The starting design is a 75-residue minibinder that lays two helices against its target, an HTH MarR-type domain-containing protein from Paenibacillus.

Target: MLTSRVIEQLEVTLQHVMRKMVHYNKMMDNSFSGSQVSALETILAKQPLKVSELAEELSLSSSAVTLLCDKLIENGYVRRERIQDDRRVVCMLITEQGKEVLEALQCKERDLVAQWLSGIDVHELRGLNETLMKIRDNARKYKN

Starting design: PKLTKEERREDRRQILRVEHIYFARRMGKQVLALVAAILASGGGPIALRAAAMAIKLYFEIVEEYGRELDELADQ

Predicted structure:
């Protein structure tokens, strides 16, 4: 009975936390679409990147990736560069403004996680990591 | 060459799938942090049940968002 009431309270509290997390994530998407961020990350990682290669990386049609790239270029986050040896092939490169925006989004994500973990003792987190490493080691023993 | 109405709708659906995957990844990182905090605050069956519920809610939330994006694509 007492254990059942504690479990019910934890479930209610957890549901509340998850609802807040969903709400916050939807608000963070208002500044950038996730597809624009995904394209920008891919360009940064693999530039100079042909439009066709970006389409393959994101599993998008040529027209869909063009729409994303046009938006990123309009905002100043990506630039086009014509490659001499591929005739009329255009590659995408991230601009300094694009790098700055991506870093700012990454910082916001880290700050959000830090806020969620605020008030949790560092010793508790260190102990959790040690426990997770033991679980990892035990999982290695049960090869299949 | 101009795209048909159906081709534009399909492109929009493809873009929203990328949106959905990005949301799932970002939400997943945050849920992982929550699970870590739950397990760090105390061990045993109660903490494991709370962590399992967080993971279950994560999948339900990601699926619900996918349905919301599908509805948006049809507008």
């Amino acid at each position: 009975m007492l254990t059942s009431r504690v479990i019910e309270q934890l479930e209610v509290t957890l549901q509340h936390v998850m609802r807040k997390m969903v709400h916050y994530n939807k608000m963070m998407d208002n500044s950038f679409s996730g597809s624009q961020v995904s394209a920008l990350e891919t360009i940064l990682a693999k530039q100079p990147l042909k439009v066709s290669e970006l389409a393959e990386e994101l599993s998008l049609s040529s027209s869909a990736v063009t729409l994303l790239c046009d938006k990123l270029i309009e905002n100043g986050y990506v630039r086009r560069e014509r490659i001499q040896d591929d005739r009329r092939v255009v590659c995408m490169l991230i601009t300094e403004q694009g790098k700055e925006v991506l870093e700012a989004l990454q910082c916001k994500e880290r700050d959000l996680v830090a806020q969620w973990l605020s008030g949790i003792d560092v010793h508790e987190l260190r102990g959790l990591n040690e426990t997770l490493m033991k679980i990892r080691d035990n999982a290695r023993k049960y090869k299949n | 060459p101009k795209l048909t109405k159906e081709e534009r709708r399909e492109d929009r659906r493809q873009i929203l799938r990328v949106e959905h995957i990005y949301f799932a990844r970002r939400m997943g990182k945050q849920v992982l942090a929550l699970v870590a905090a739950i397990l760090a605050s105390g061990g045993g069956p109660i903490a494991l049940r709370a962590a399992a519920m967080a993971i279950k809610l994560y999948f339900e939330i990601v699926e619900e968002y996918g349905r919301e994006l599908d509805e948006l694509a049809d507008q």

The binder's first helix runs from target S61 and A64, past G34 and S35, to M21 and M18. Its second follows a target helix from I7 to K26. None of these binders has been made or tested, so every structure and outcome is computed. Each trial alters the working design, the best binder so far.

Binder M27, in the first helix, rests against target M21. How does the M27D variant bind compared with the starting design?

Prediction: Far more weakly. No reliable bound arrangement emerges, probably because burying a charge beside methionine is costly. M27 stays.

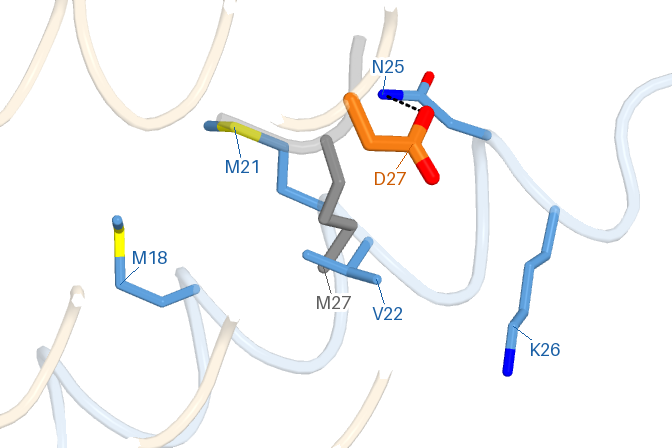
M27D near target M18, M21 and V22, with the old side chain gray, the new one orange and target residues blue. Here and below, any dashes link polar atoms that lie close in one sampled model; the discussion ignores those that don't recur across predictions.

One turn along, binder V31 touches target M18. Does V31A reduce affinity?

Prediction: No, affinity seems steady. Alanine only grazes target M21, but binder Q30 and A33 now reach target W116 and L117, respectively, which may compensate. We keep V31.

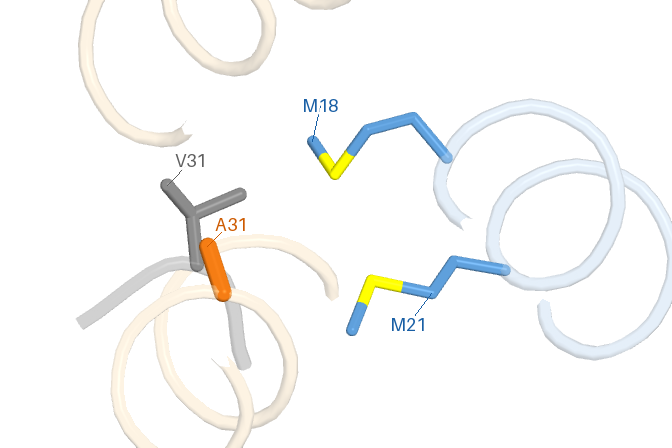
V31A beside target M18 and M21.

Binder Q30 lies against target M21 and hydrogen-bonds to N25. Can we order Q30F without worrying about losing binding?

Prediction: Yes, binding should improve. The ring contacts target M21, N25, L112 and W116. Covering this largely hydrophobic patch apparently outweighs losing hydrogen bonds here and at binder E19. Q30F enters the working design.

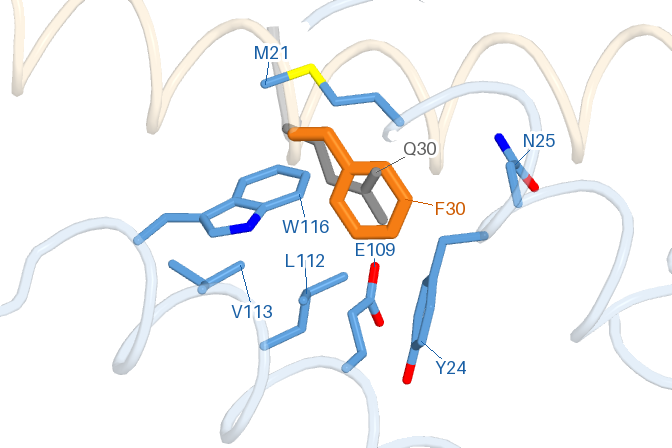
Q30F among target M21, N25, L112 and W116.

In the second helix, binder L57 meets target L14, Q15 and M18. Does L57K enhance binding?

Prediction: No, it reduces binding. Lysine retains only target M18, suggesting that leucine covers this surface better in the present design. L57 stays.

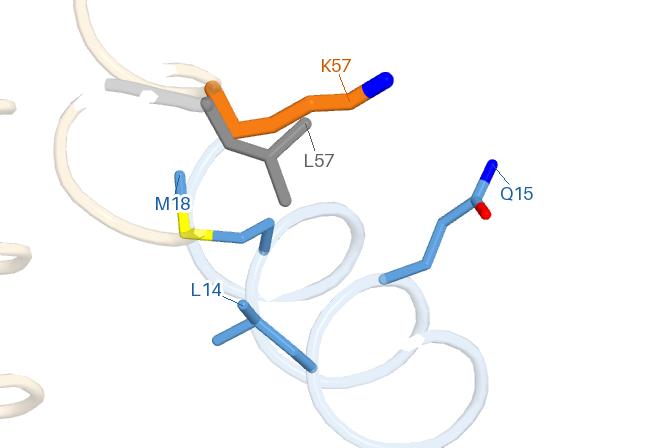
L57K beside target L14, Q15 and M18.

Binder Y22, in the first helix, covers target G34 and V37. Does Y22F compromise recognition?

Prediction: No, recognition is essentially unaffected. Phenylalanine keeps both contacts, so the hydroxyl seems dispensable. The working design retains tyrosine.

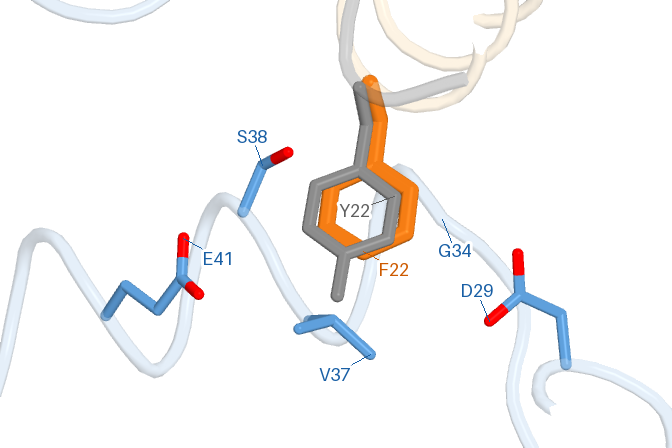
Y22F near target G34 and V37.

Nearby, binder E19 sits against target G34 and S35, hydrogen-bonding to the serine. How does the E19F variant compare with the working design?

Prediction: It binds more weakly. The ring touches target D29, S33 and G34, a polar stretch that probably suits a side chain capable of hydrogen bonding better. The substitution is dropped.

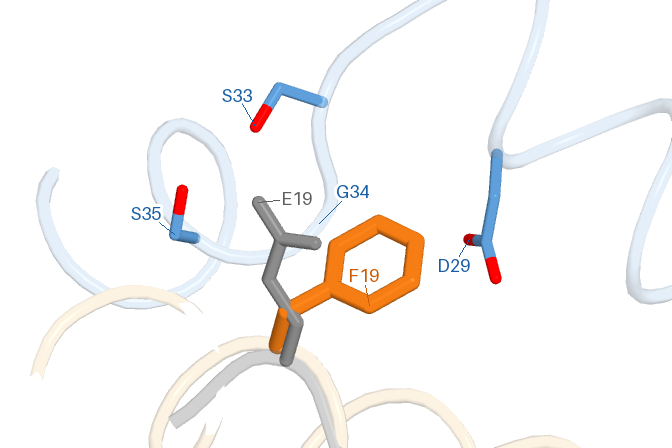
E19F beside target D29, S33, G34 and S35.

Binder L3, in the opening loop, touches target S63. Does L3E reduce affinity?

Prediction: Yes, affinity seems to decrease. Glutamate finds no lasting partner, which suggests that even this peripheral contact contributes. We keep L3.

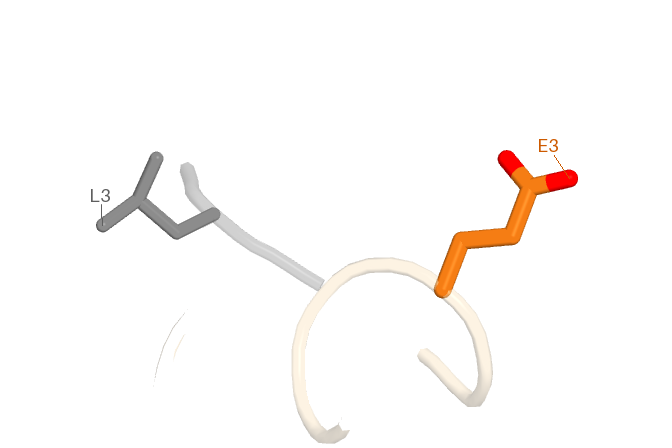
L3E, with the old binder overlaid on the new pose and no target residue near enough to draw.

Binder E19 contacts target G34 and S35, while binder A54, in the second helix, touches target L14. Can we order E19K and A54V together without fear of losing binding?

Prediction: Yes, binding should improve. Lysine forms a salt bridge with target D29 and hydrogen-bonds to its backbone, while valine spans target L14 and M18. Both the charge pairing and the added hydrophobic contact may help, but this trial cannot separate them. Both substitutions are carried forward.

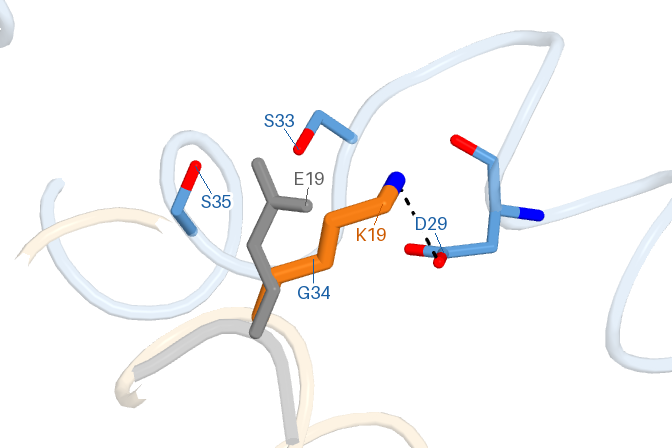
E19K near target D29, G34 and S35.

Binder L57 now touches target Q15 and M18. Does L57K enhance binding in this new setting?

Prediction: No, binding is about unchanged. Lysine again keeps only target M18. Binder V54 and L34 both contact target L14 here, perhaps cushioning a substitution that was costly earlier. Leucine remains.

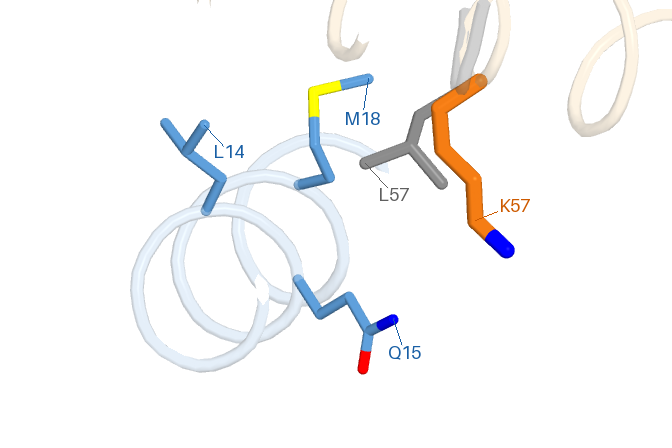
L57K with target L14, Q15 and M18.

Binder I15, in the first helix, leans on target A64 and L67. Does I15M compromise recognition?

Prediction: Yes, recognition suffers. Methionine reaches target L60, A64 and L68, and its backbone hydrogen-bonds to target S35, but binder D11, Q14 and K19 each lose an interaction. The longer, flexible chain may unsettle its neighbours. I15 stays.

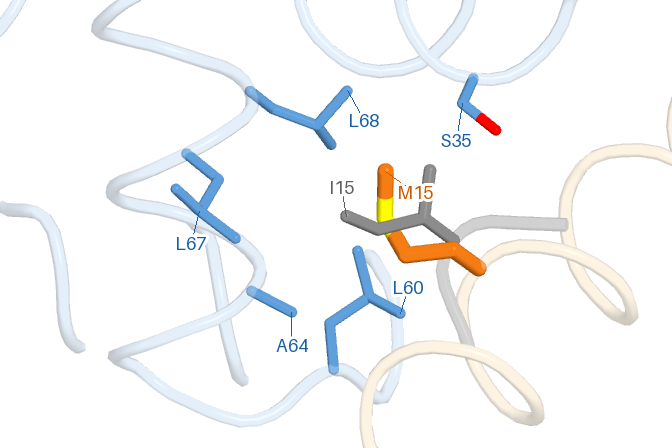
I15M among target S35, L60, A64, L67 and L68.

Binder A33, further along that helix, has no stable target contact. How does the A33W variant bind by comparison?

Prediction: Much as the working design does. Tryptophan finds no consistent partner either, so its bulk appears to add little. We keep alanine.

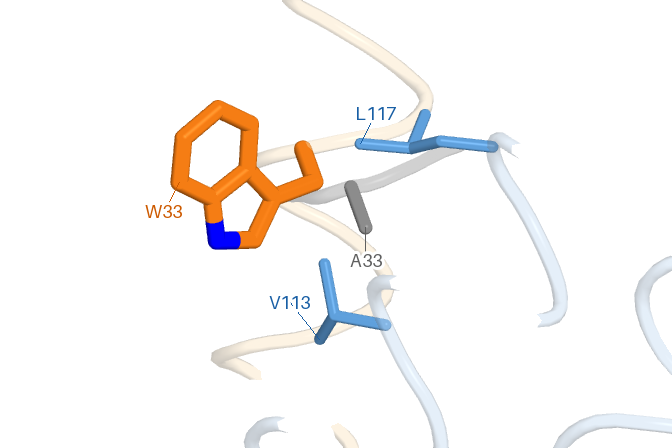
A33W with target V113 and L117.

Binder Y65, in the second helix, lies against target K26 and hydrogen-bonds to D29. Does Y65R reduce affinity?

Prediction: No, affinity seems to increase. Arginine still touches target K26, bringing like charges together, so its own contacts do not explain the gain. New contacts elsewhere, including binder I15 with target L68 and binder F23 with target V22, may contribute. Y65R joins the working design.

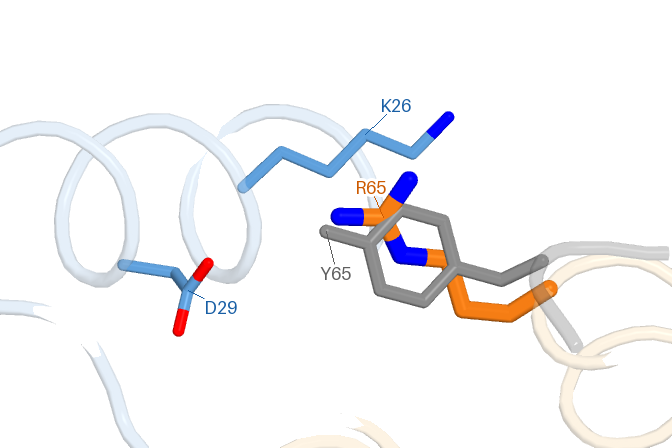
Y65R beside target K26 and D29.

Binder L57 once more contacts target L14, Q15 and M18. Can we order L57H without sacrificing binding?

Prediction: Yes, binding should hold steady. Histidine keeps target M18 and hydrogen-bonds to target E11, possibly offsetting the lost packing. The working design is unchanged.

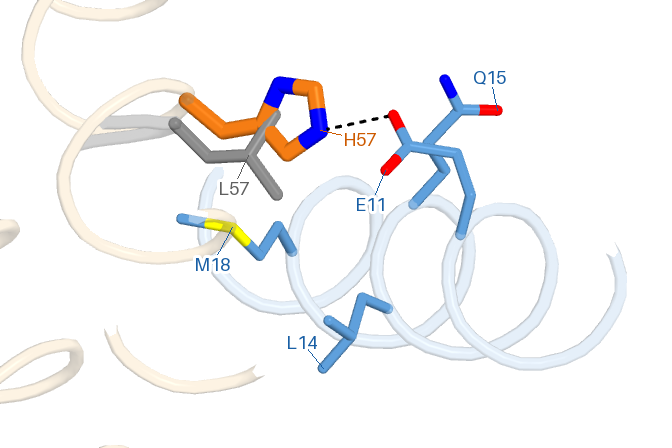
L57H near target E11, L14, Q15 and M18.

Binder V54 nestles against target L14 and M18. Does V54F enhance binding?

Prediction: No, it greatly reduces binding. The ring adds target V17 and M21, yet binder I15 and F23 lose contacts on the other helix. A plausible reading is that excess bulk shifts how the whole binder sits. V54 stays.

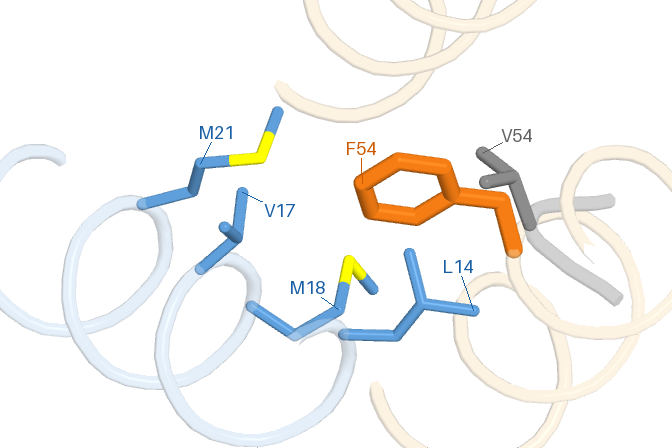
V54F among target L14, V17, M18 and M21.

Binder F23 touches target V22 and N25, and its backbone hydrogen-bonds to the latter. On the second helix, binder R49 touches target I7. Do F23V and R49Y together compromise recognition?

Prediction: Yes, severely. Valine contacts only target D29, while tyrosine meets target I7, L10 and E11, with a hydrogen bond to the glutamate. Losing the ring at binder position 23 may be responsible, but neither substitution is tried alone. Both are dropped.

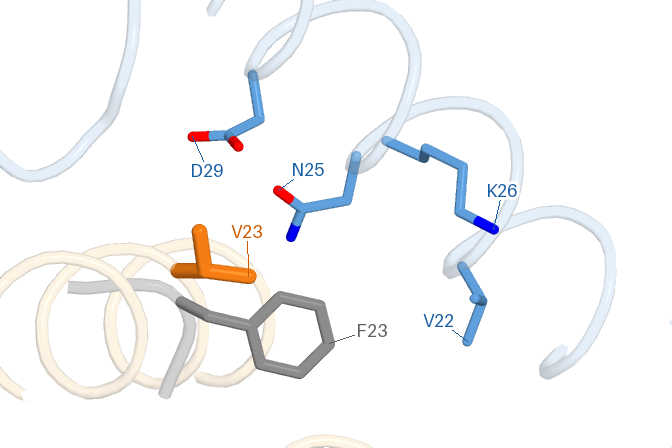
F23V near target V22, N25, K26 and D29.

Binder K19 lies against target D29 in a salt bridge. How does the K19A variant compare with the working design?

Prediction: It binds far more weakly. Alanine touches target G34 and S35 but cannot pair with the aspartate, and the salt bridge from binder R26 to target E109 also disappears. Lysine therefore seems to anchor this part of the first helix, and it stays.

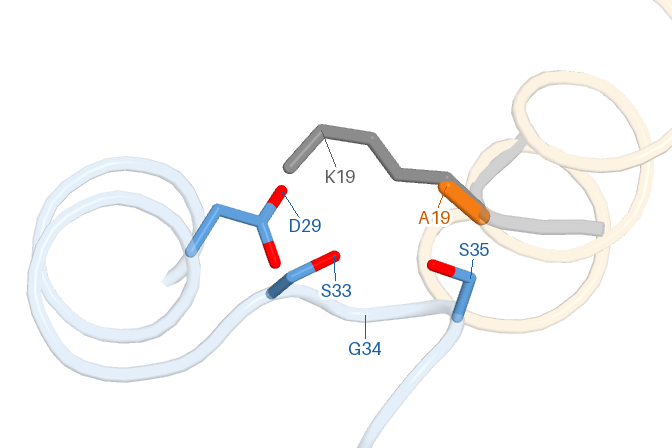
K19A beside target D29, G34 and S35.

The best design overall carries E19K, Q30F, A54V and Y65R. It has a confidently modelled interface and is predicted to bind far better than the starting design.

Final design: PKLTKEERREDRRQILRVKHIYFARRMGKFVLALVAAILASGGGPIALRAAAMVIKLYFEIVEERGRELDELADQ

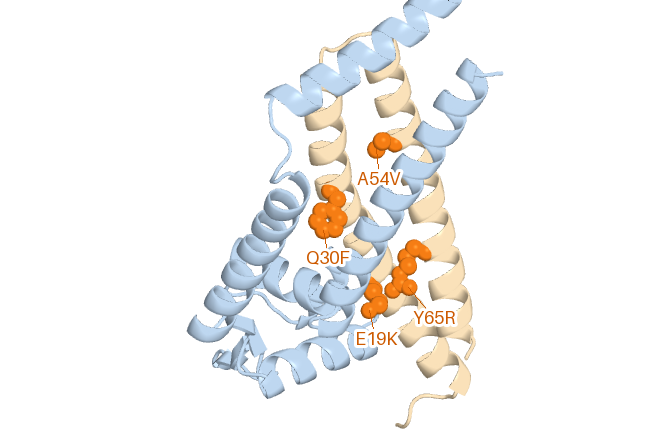
The final complex, with the target pale blue, the binder pale orange and side chains that differ from the start as orange spheres.

What does this target want from a binder? The predictions favor a hydrophobic centre of well-matched size over target L14, M18, M21 and V22. Binder M27 and V54 help supply it, F23 probably does too, and an aromatic ring at binder position 30 extends it to target W116. Toward the binder's N terminus, they favor isoleucine at 15 and leucine at 3.

Around that centre, they favor lysine at binder position 19, facing target D29, and arginine at 65, for less obvious reasons. Modelled salt bridges also link binder R25 to target E41, binder R26 and K29 to target E109, and binder E68 to target K26. Binder positions 22, 31 and 33 tolerate the substitutions tried, while tolerance at 57 depends on the surrounding design.

The predictions argue against an acidic residue at binder position 27 or 3, a large ring at 54, methionine at 15, phenylalanine or alanine at 19, and F23V combined with R49Y. A side chain that touches more of the target can still lower predicted binding, so each substitution is best judged across the whole interface.